# Reworking a nanobody against a DUF2190 family protein, mutation by mutation

The target is a DUF2190 family protein from *Bilophila wadsworthia*; the sequence shown may be one domain of it. The binder is a nanobody, numbered sequentially along the chain.

Target sequence: MAQNFKQCGDILQYTNTGSADVASEELIVFGALAGVALADIPAGGTGSVQISGVFALPKKADDAPTQGQALYWNATDKVVTVSDSVTVSEVKTEFPRIGKAAYAAAGSDTVVEVLLN

Starting nanobody: QVKLEESGGGLVQAGGSLRLSCAASGSIDRIVRVGWFRQAPGKEREFVADIYWNSGEPYYADSVKGRFTIYRDNYKNTVYLQMNSLKPEDTAVYYCNAFVYAGLRDYWGQGTQVTVSS

In silico complex, binder last:
């Protein structure tokens, strides 16, 4: 009897089609997914990315997420933020949603624990 | 690996000014922010100010707002702390800190002494 189960879906193979290497522990946003690289993935290479679980990531200063609050990724500053966008000089930049706060964080905390996706 | 080299500390009279410098070298591509902490004798290390490496957005402790200005020189990979209207309570060793994204690592300089006399 054939089954359509393929895998648990916590870890996916990801092909780095960009020109820069992806470092281990780096957050990658691809389509509607966010994942953490489990090893270095050179440009043009393929590697494992974990898309589930709780990861500590840099938090934007002064943000104080509550447990379960939606979290977004600012790729320019490499921080997780509670804001889905930022406007600078009347130019709005939208941030992708990457998950929720697994636990609350204080404004003075440097990291937030993100439950991915 | 990120290496930080601080300079600019010294002795100054109350009401005076100093500018601290922190030059970053090594694997600087993944720096999130660079800033300063300070530690007075018998006290815990406390946050002073930092700046986001790429955007240049600054953040200050309440005790220094309006007196200190942090900024980055894009040409030298150097972050400056301009300290104005200095008070004796600003006397401390000032440590440069870089917070790095992958691995969530802090890198620290050796510290520079700031002494404010009355």
């Amino acid at each position: 009897m054939a089954q359509n189960f393929k895998q648990c879906g916590d870890i996916l193979q990801y092909t780095n089609t960009g020109s820069a290497d992806v470092a281990s522990e780096e957050l990658i946003v691809f389509g509607a997914l966010a994942g953490v690289a489990l090893a270095d993935i050179p440009a043009g290479g393929t590697g494992s990315v974990q898309i589930s679980g709780v990861f500590a990531l840099p938090k934007k200063a002064d943000d104080a997420p509550t447990q379960g609050q939606a979290l977004y990724w600012n790729a320019t500053d490499k921080v997780v933020t509670v804001s889905d966008s930022v406007t600078v000089s009347e130019v709005k930049t939208e941030f992708p949603r990457i998950g929720k706060a697994a636990y609350a964080a204080a404004g003075s905390d440097t990291v937030v624990e993100v439950l991915l996706n | 690996q990120v290496k930080l080299e601080e300079s600019g500390g010294g002795l100054v009279q109350a009401g005076g000014s100093l500018r601290l410098s922190c030059a970053a070298s090594g694997s600087i591509d993944r720096i999130v922010r660079v800033g300063w902490f300070r530690q007075a004798p018998g006290k815990e290390r406390e946050f002073v100010a930092d700046i986001y490496w790429n955007s240049g957005e600054p953040y200050y402790a309440d005790s220094v707002k309006g007196r200190f200005t942090i900024y980055r020189d894009n040409y030298k990979n150097t972050v400056y702390l301009q300290m104005n209207s200095l008070k004796p309570e600003d006397t401390a060793v000032y440590y440069c800190n870089a917070f790095v994204y992958a691995g969530l690592r802090d890198y620290w300089g050796q510290g520079t002494q700031v002494t404010v006399s009355s």

The site on the target combines strand residues (Glu25 to Leu27, Ala56 to Pro58, Trp73, Lys78, Val79, Val111) with loop residues (Ala23, Ser24, Lys59 to Asp62, Thr76, Asp77, Gly107, Ser108, Thr110). It therefore offers a greasy patch around Leu57 and Pro58, bordered by acids and lysines. In the starting model, the binder's CDR3 covered the greasy patch, while CDR2 made mostly polar contacts near target Asp77 and Lys60.

Structures and outcomes alike were computed, not measured, so whether any of these designs really binds is unknown.

## Asparagine at 55, tyrosine at 57, phenylalanine at 104

This variant put asparagine in place of Ser55, tyrosine in place of Glu57 and phenylalanine in place of Leu104. In CDR2, Ser55 hydrogen-bonded to target Asp77 through both backbone and side chain, and Glu57 formed a salt bridge with target Lys60. In CDR3, Leu104 packed on target Ala56, Leu57, Pro58 and Val111.

Predicted affinity decreased sharply, so the starting design remained the best design so far. Asn55 kept only one hydrogen bond to Asp77, Tyr57 found no lasting partner, and Phe104 lost Ala56 and Val111 while gaining Glu25. The lost salt bridge may have contributed, but the three mutations can't be separated.

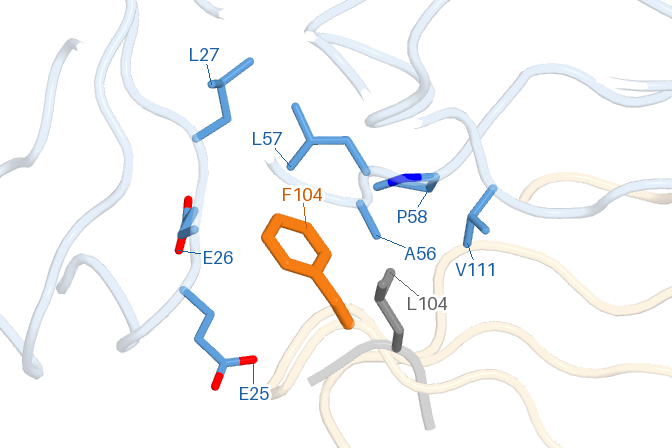
Phenylalanine in place of the binder's Leu104, with the old side chain gray, the new one orange and target residues including Leu57, Pro58 and Val111 blue. Only one of the repeated predictions is pictured each time, with dashes for its possible hydrogen bonds; the description keeps to bonds found in a majority of the models.

## Arginine at 54, phenylalanine at 55

Here arginine replaced Asn54 and phenylalanine replaced Ser55. Asn54, in CDR2, packed on target Thr76 and its side chain hydrogen-bonded to that residue's backbone; Ser55 held target Asp77 as before.

The pair was predicted to destabilize the complex severely, and the starting design was kept. The model settled on no reliable placement, so contacts can't explain the result. Phenylalanine can't replace serine's side-chain hydrogen bond, which may be part of it.

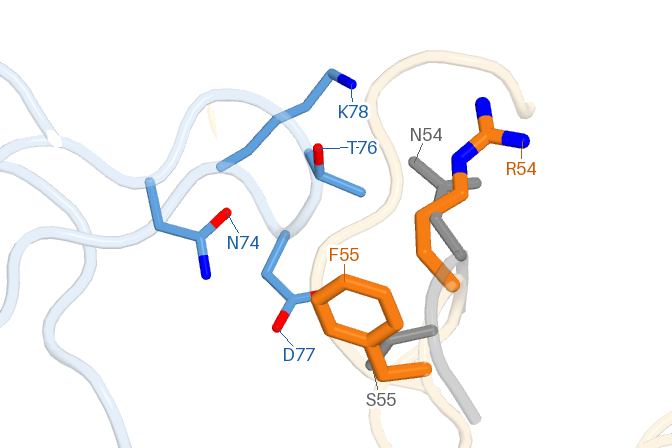
Arginine in place of Asn54 and phenylalanine in place of Ser55 on the binder, near target Thr76, Asp77 and Lys78.

## Aspartate at 52

A single mutation put aspartate in place of Tyr52. This CDR2 tyrosine packed on target Asp77, and its side chain hydrogen-bonded to the backbone of target Ala61.

Computed binding went down by a large margin, leaving the starting design in front. No trustworthy interface emerged to compare. A likely factor is charge: aspartate brings a second negative group towards Asp77 and gives up the aromatic ring.

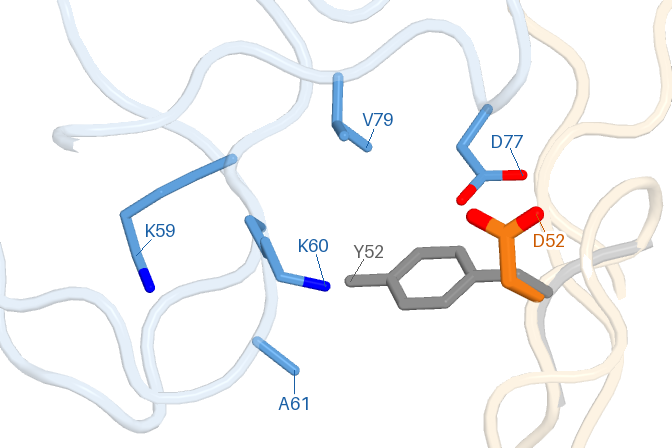
Aspartate in place of the binder's Tyr52, laid onto the earlier design's pose, with target Ala61, Asp77 and Val79 among the residues drawn.

## Aspartate at 55

This variant changed only Ser55, to aspartate, testing the residue that hydrogen-bonded twice to target Asp77.

It was predicted to destabilize the complex, clearly though not drastically, and was not carried forward. Asp55 still lay against Asp77, but both hydrogen bonds were gone and two negative charges now sat close together. Repulsion is the probable reason. The binder's Tyr101 also lost its packing on target Leu27.

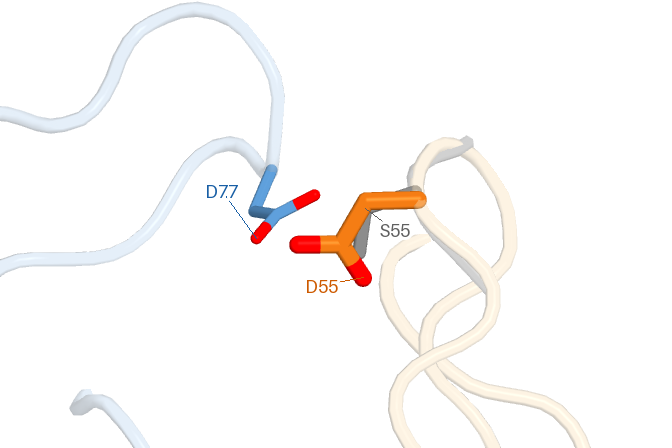
Aspartate in place of the binder's Ser55, facing target Asp77.

## Isoleucine at 32, arginine at 54

Isoleucine replaced Val32, a CDR1 residue packed on target Pro58, and arginine replaced Asn54, which held target Thr76.

Predicted affinity decreased, and the starting design still stood. Ile32 kept Pro58 and Arg54 kept its packing on Thr76, but the arginine also came near target Lys78, a like charge that may have cost something. Farther away, the binder's Gly103 lost its backbone hydrogen bond to target Glu25, and Tyr101 lost Leu27. Neither mutation can be blamed alone.

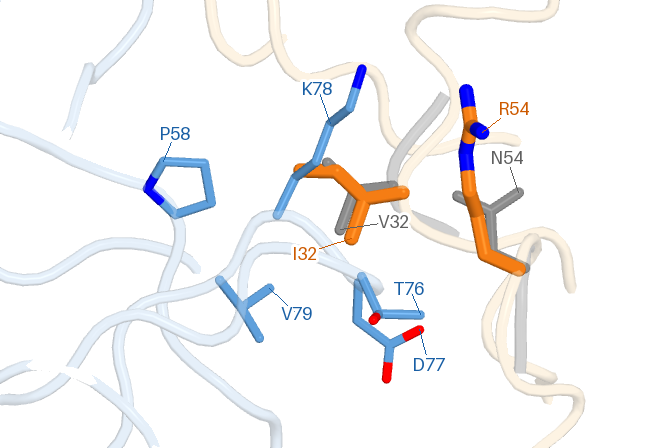
Isoleucine in place of Val32 and arginine in place of Asn54 on the binder, with target Pro58, Thr76 and Lys78 among the residues drawn.

## Glycine at 104

Glycine replaced Leu104 alone, the CDR3 side chain resting on target Ala56, Leu57, Pro58 and Val111.

Computed binding went down heavily; the starting design was retained. Gly104 made no lasting contact, the binder's Arg30 lost its salt bridge with target Glu26, and Tyr101 lost Leu27. With no side chain, glycine leaves the greasy patch uncovered, which probably explains much of the drop.

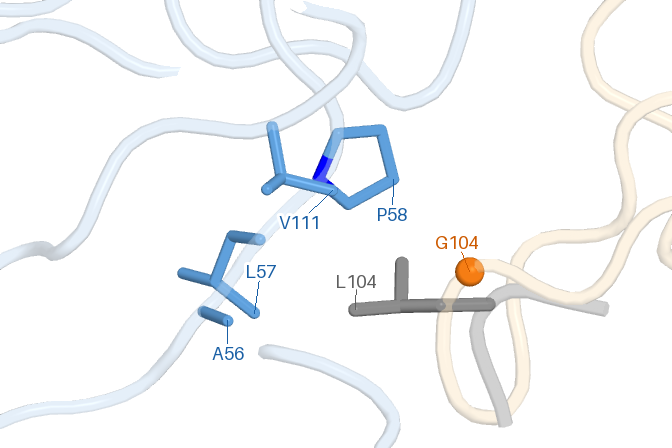
Glycine in place of the binder's Leu104, beside target Ala56, Leu57, Pro58 and Val111.

## Tyrosine at 54, glutamine at 101

Tyrosine replaced Asn54, the partner of target Thr76, and glutamine replaced Tyr101. That CDR3 tyrosine packed on target Glu26, Leu27, Pro58, Trp73 and Lys78, and its side chain hydrogen-bonded to the backbone of Leu27.

The double mutation was predicted to destabilize the complex, and the best design so far did not change. Tyr54 packed on Thr76 and Lys78, but Gln101 kept only Glu26, Pro58 and Trp73. Losing an aromatic ring at 101 is a plausible cause, although the variant doesn't isolate it.

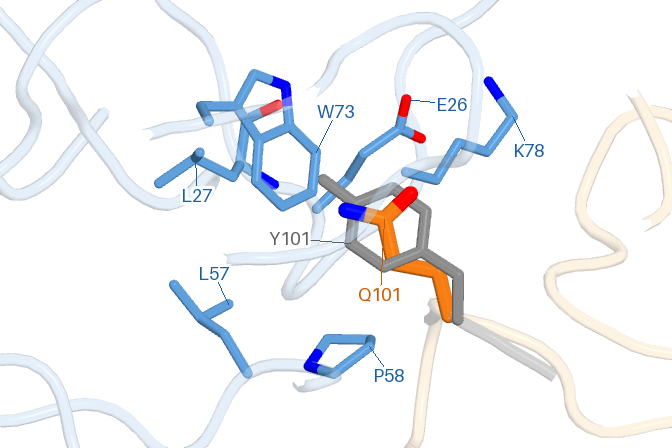
Glutamine in place of the binder's Tyr101, with target Leu27, Pro58 and Trp73 among the residues drawn.

## Tryptophan at 99

Tryptophan took the place of Phe99, a CDR3 residue packed on target Pro58 and Thr110.

Predicted affinity decreased, so phenylalanine stayed. Trp99 held Thr110 but lost Pro58. The larger side chain may simply fit less well here.

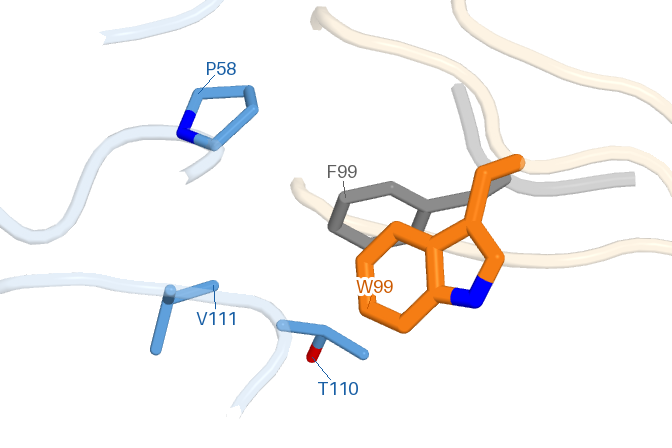
Tryptophan in place of the binder's Phe99, near target Pro58, Thr110 and Val111.

## Isoleucine at 57

Isoleucine replaced Glu57, which paired with target Lys60 while lying uncomfortably near target Asp77.

Computed binding went down, and the starting design was again kept. Ile57 only brushed Asp77; the binder's Tyr59 lost Ala61 and Tyr101 lost Leu27. Isoleucine has no charge to offer Lys60, so the missing salt bridge is the likeliest reason.

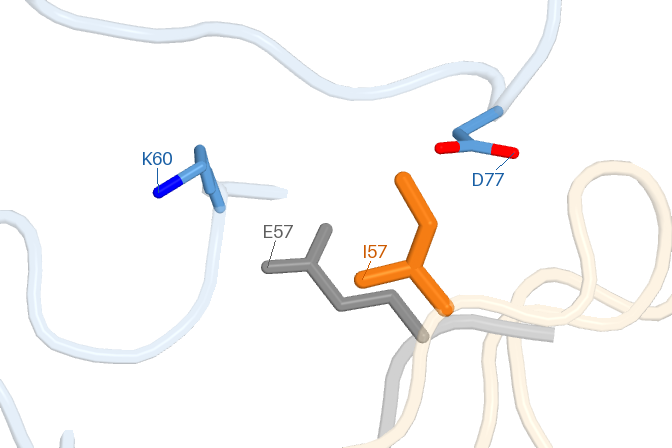
Isoleucine in place of the binder's Glu57, near target Lys60 and Asp77.

## Arginine at 54, threonine at 58, proline at 102

Three mutations came together: arginine for Asn54, threonine for the binder's own Pro58, and proline for Ala102. Asn54 held target Thr76, the binder's Pro58 had no lasting contact, and Ala102 in CDR3 grazed target Ala23, Ser24 and Glu25.

This variant was predicted to stabilize the complex, and it became the best design so far. Arg54 still packed on Thr76, Thr58 stayed without a partner, and Pro102 packed on Glu26. Tyr101 gained a side-chain hydrogen bond to the backbone of Glu25 and packing on Leu57, though Arg30 lost its contacts with Ala23 and Glu26. The fuller contact at 102 may have helped, but no single mutation earns the credit.

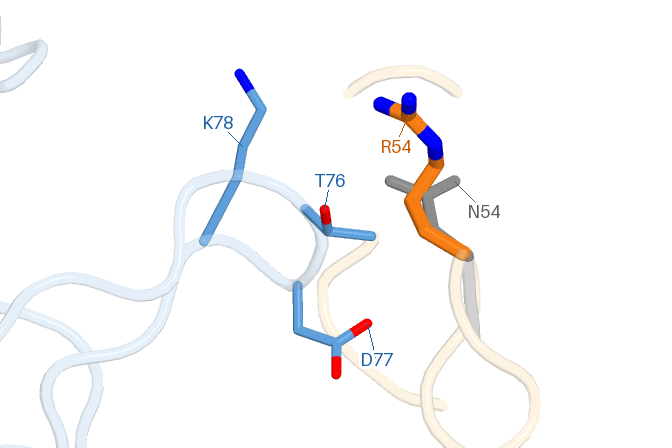
Arginine in place of the binder's Asn54, near target Thr76, Asp77 and Lys78.

## Glutamate at 52, valine at 55, arginine at 104

On the new background, glutamate replaced Tyr52, valine replaced Ser55 and arginine replaced Leu104. The originals still held target Ala61 and Asp77, Asp77 alone, and the greasy patch, respectively.

Predicted affinity fell steeply, and the design with Arg54, Thr58 and Pro102 was kept. No dependable pose came out, so the contacts give no explanation. An acid near Asp77 and a charge at the greasy patch are both plausible liabilities.

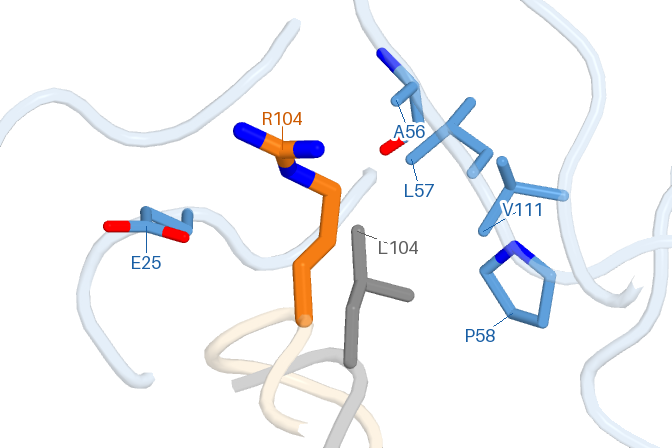
Arginine in place of the binder's Leu104, with target Ala56, Leu57, Pro58 and Val111 among the residues drawn.

## Isoleucine at 33, asparagine at 52, tyrosine at 99

Isoleucine replaced Arg33, a CDR1 residue grazing target Lys59 and Thr110; asparagine replaced Tyr52; tyrosine replaced Phe99, which packed on target Pro58 and Thr110.

The trio was predicted to destabilize the complex strongly and was dropped. Ile33 packed on Thr110, and Tyr99 on Thr110 and Val111 but no longer on Pro58. Asn52 merely grazed Asp77 and Val79, while the unchanged Ser55 lost both hydrogen bonds to Asp77. The smaller, non-aromatic residue at 52 may have weakened that corner, though the mutations remain entangled.

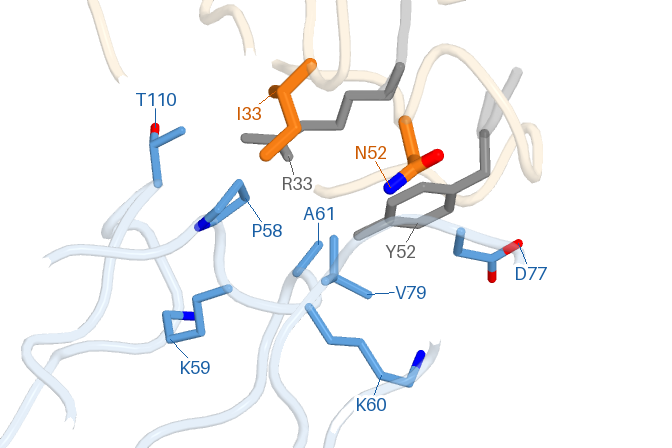
Asparagine in place of Tyr52 and isoleucine in place of Arg33 on the binder, with target Lys59, Ala61, Asp77 and Thr110 among the residues drawn.

## Asparagine at 99, arginine at 101, phenylalanine at 104

Asparagine replaced Phe99, arginine replaced Tyr101 and phenylalanine replaced Leu104, altering three CDR3 residues that covered the greasy patch.

Computed binding went down greatly, so the best design so far held its place. The binder shifted on the target. Asn99 and Arg101 made only glancing contacts, and Phe104 kept Leu57 and Pro58 but not Ala56 or Val111. New framework contacts from Phe37 and Phe47 did not compensate. Exchanging greasy surface for polar and charged groups probably hurt.

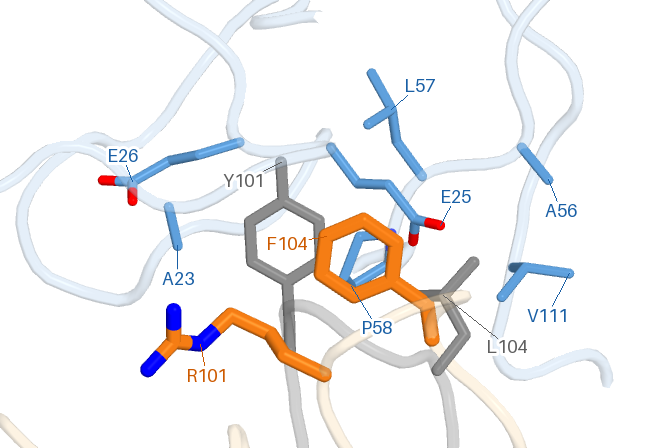
Arginine in place of Tyr101 and phenylalanine in place of Leu104 on the binder, with target Glu26, Leu57, Pro58 and Val111 among the residues drawn.

## Histidine at 55, threonine at 101

Histidine replaced Ser55, still bound twice to target Asp77, and threonine replaced Tyr101, which reached target Glu25, Leu27, Leu57, Pro58, Trp73 and Lys78.

A large loss of predicted affinity followed, and neither mutation was kept. The binding pose was too uncertain to interpret. Threonine is much smaller than tyrosine and has no ring, a likely handicap at 101.

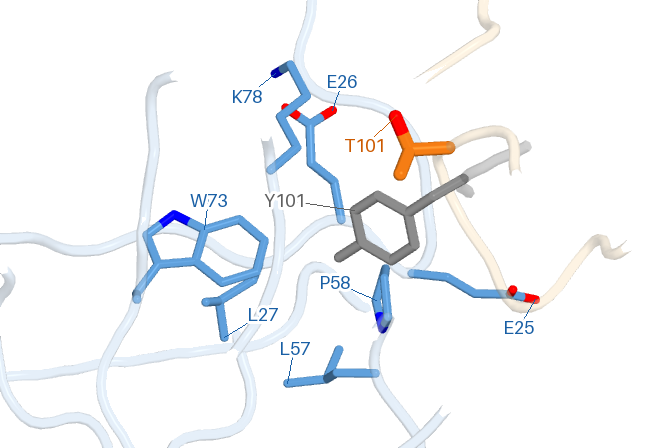
Threonine in place of the binder's Tyr101, with target Leu27, Leu57, Pro58 and Trp73 among the residues drawn.

## Isoleucine at 32, glutamine at 99

Isoleucine replaced Val32, which now only grazed the target, and glutamine replaced Phe99, packed on target Pro58 and Thr110.

Predicted affinity increased, and both mutations were carried forward. Ile32 packed on Pro58 and Lys78. Gln99 kept Pro58 and its side chain hydrogen-bonded to the backbone of Thr110, something phenylalanine can't do. Arg33 also gained side-chain hydrogen bonds to the backbones of Lys59 and Thr110. These gains may have outweighed the loss of Glu57's salt bridge with Lys60 and Tyr52's bond to Ala61, but the two mutations share the credit.

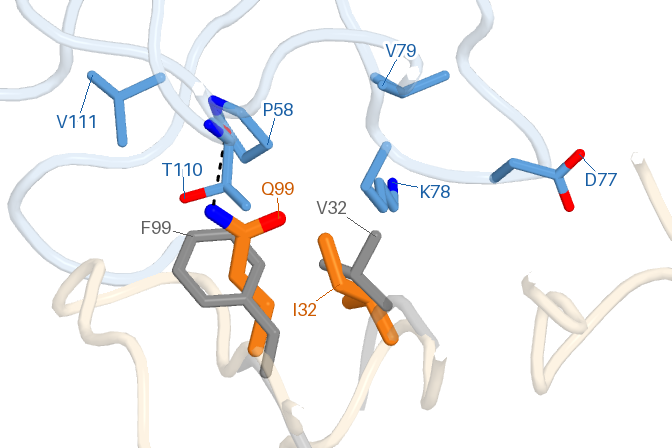
Glutamine in place of Phe99 and isoleucine in place of Val32 on the binder, with target Pro58, Lys78 and Thr110 among the residues drawn.

## Glutamine at 97, isoleucine at 99

Glutamine replaced Asn97, a CDR3 residue grazing target Thr110, and isoleucine replaced the newly installed Gln99.

The change was predicted to destabilize the complex badly, so Gln99 stayed. Gln97 had no lasting contact; Ile99 packed on Thr110 but lost Pro58 and the hydrogen bond. Glu57 regained Lys60 and Tyr52 regained Ala61, yet the outcome was still poor. Isoleucine's inability to hydrogen-bond through its side chain is a reasonable suspect, not an isolated one.

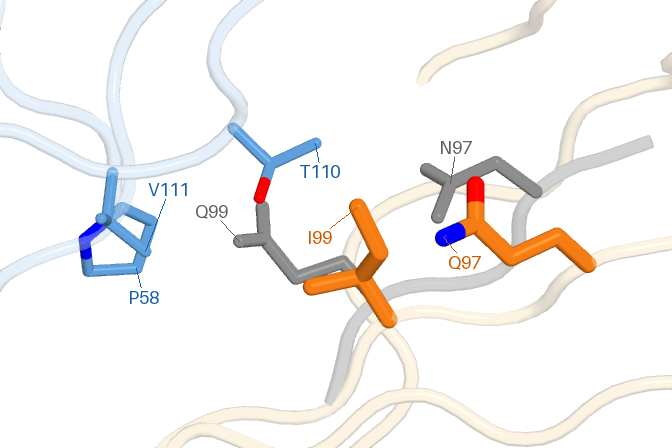
Isoleucine in place of Gln99 and glutamine in place of Asn97 on the binder, near target Pro58, Thr110 and Val111.

## Serine at 57

Serine replaced Glu57, which in the current best design no longer had a lasting partner on the target.

Computed binding went up, and the mutation was accepted. Ser57 lightly touched target Asp77, while Tyr101 exchanged its packing on Glu26 for a side-chain hydrogen bond to the backbone of Glu25. With the Lys60 salt bridge already gone, removing a negative charge from Asp77's neighborhood may have been beneficial.

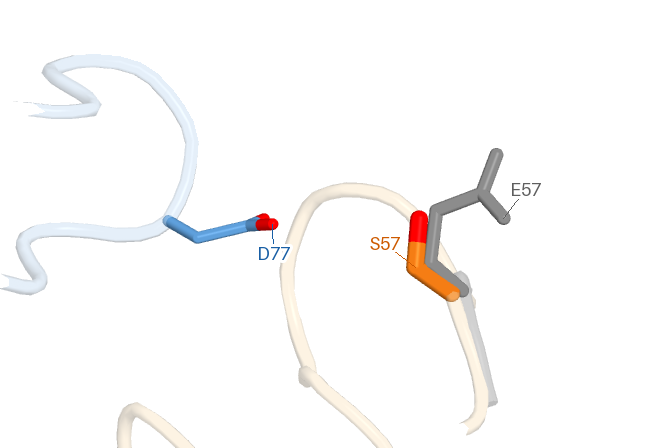
Serine in place of the binder's Glu57, near target Asp77.

## The resulting design

This last variant was the best overall, with predicted affinity far above the start. It carried Ile32, Arg54, Ser57, Thr58, Gln99 and Pro102.

Final nanobody: QVKLEESGGGLVQAGGSLRLSCAASGSIDRIIRVGWFRQAPGKEREFVADIYWRSGSTYYADSVKGRFTIYRDNYKNTVYLQMNSLKPEDTAVYYCNAQVYPGLRDYWGQGTQVTVSS

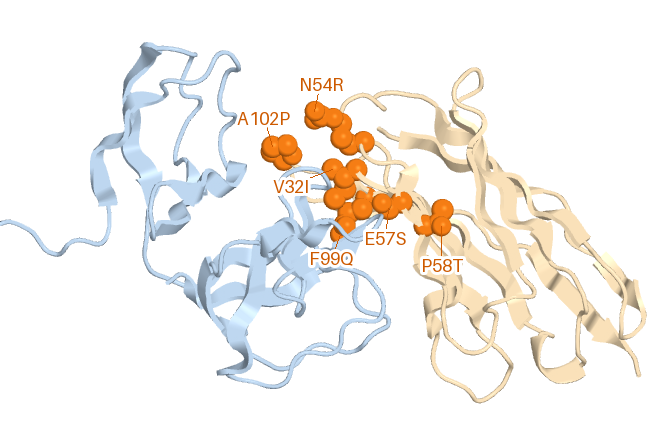
The whole final complex, with the target pale blue, the binder pale orange and the side chains that differ from the start shown as orange spheres.

## What this target wants from a binder

The predictions favor a greasy CDR3 centered on target Leu57 and Pro58. Leucine suits position 104: glycine alone was heavily penalized, and phenylalanine and arginine appeared only in losing combinations. Tyrosine is favored at 101, where it combines broad packing with hydrogen bonds to the target's backbone; glutamine, arginine and threonine all lost, though always alongside other mutations.

Around target Asp77, the predictions favor Ser55 and Tyr52. Aspartate alone lost at either position, so added acids there are best avoided. Position 57 depends on context: glutamate is useful while it pairs with Lys60, and serine is preferable once that pairing is gone.

At 99, glutamine beside Ile32 looks best, touching Pro58 and hydrogen-bonding to Thr110's backbone; tryptophan alone did worse than phenylalanine. Arg54 and Pro102 belong to a winning combination, but their separate value is unproven, and Arg54 also appeared in losing ones. Thr58 made no lasting contact, so its role remains open.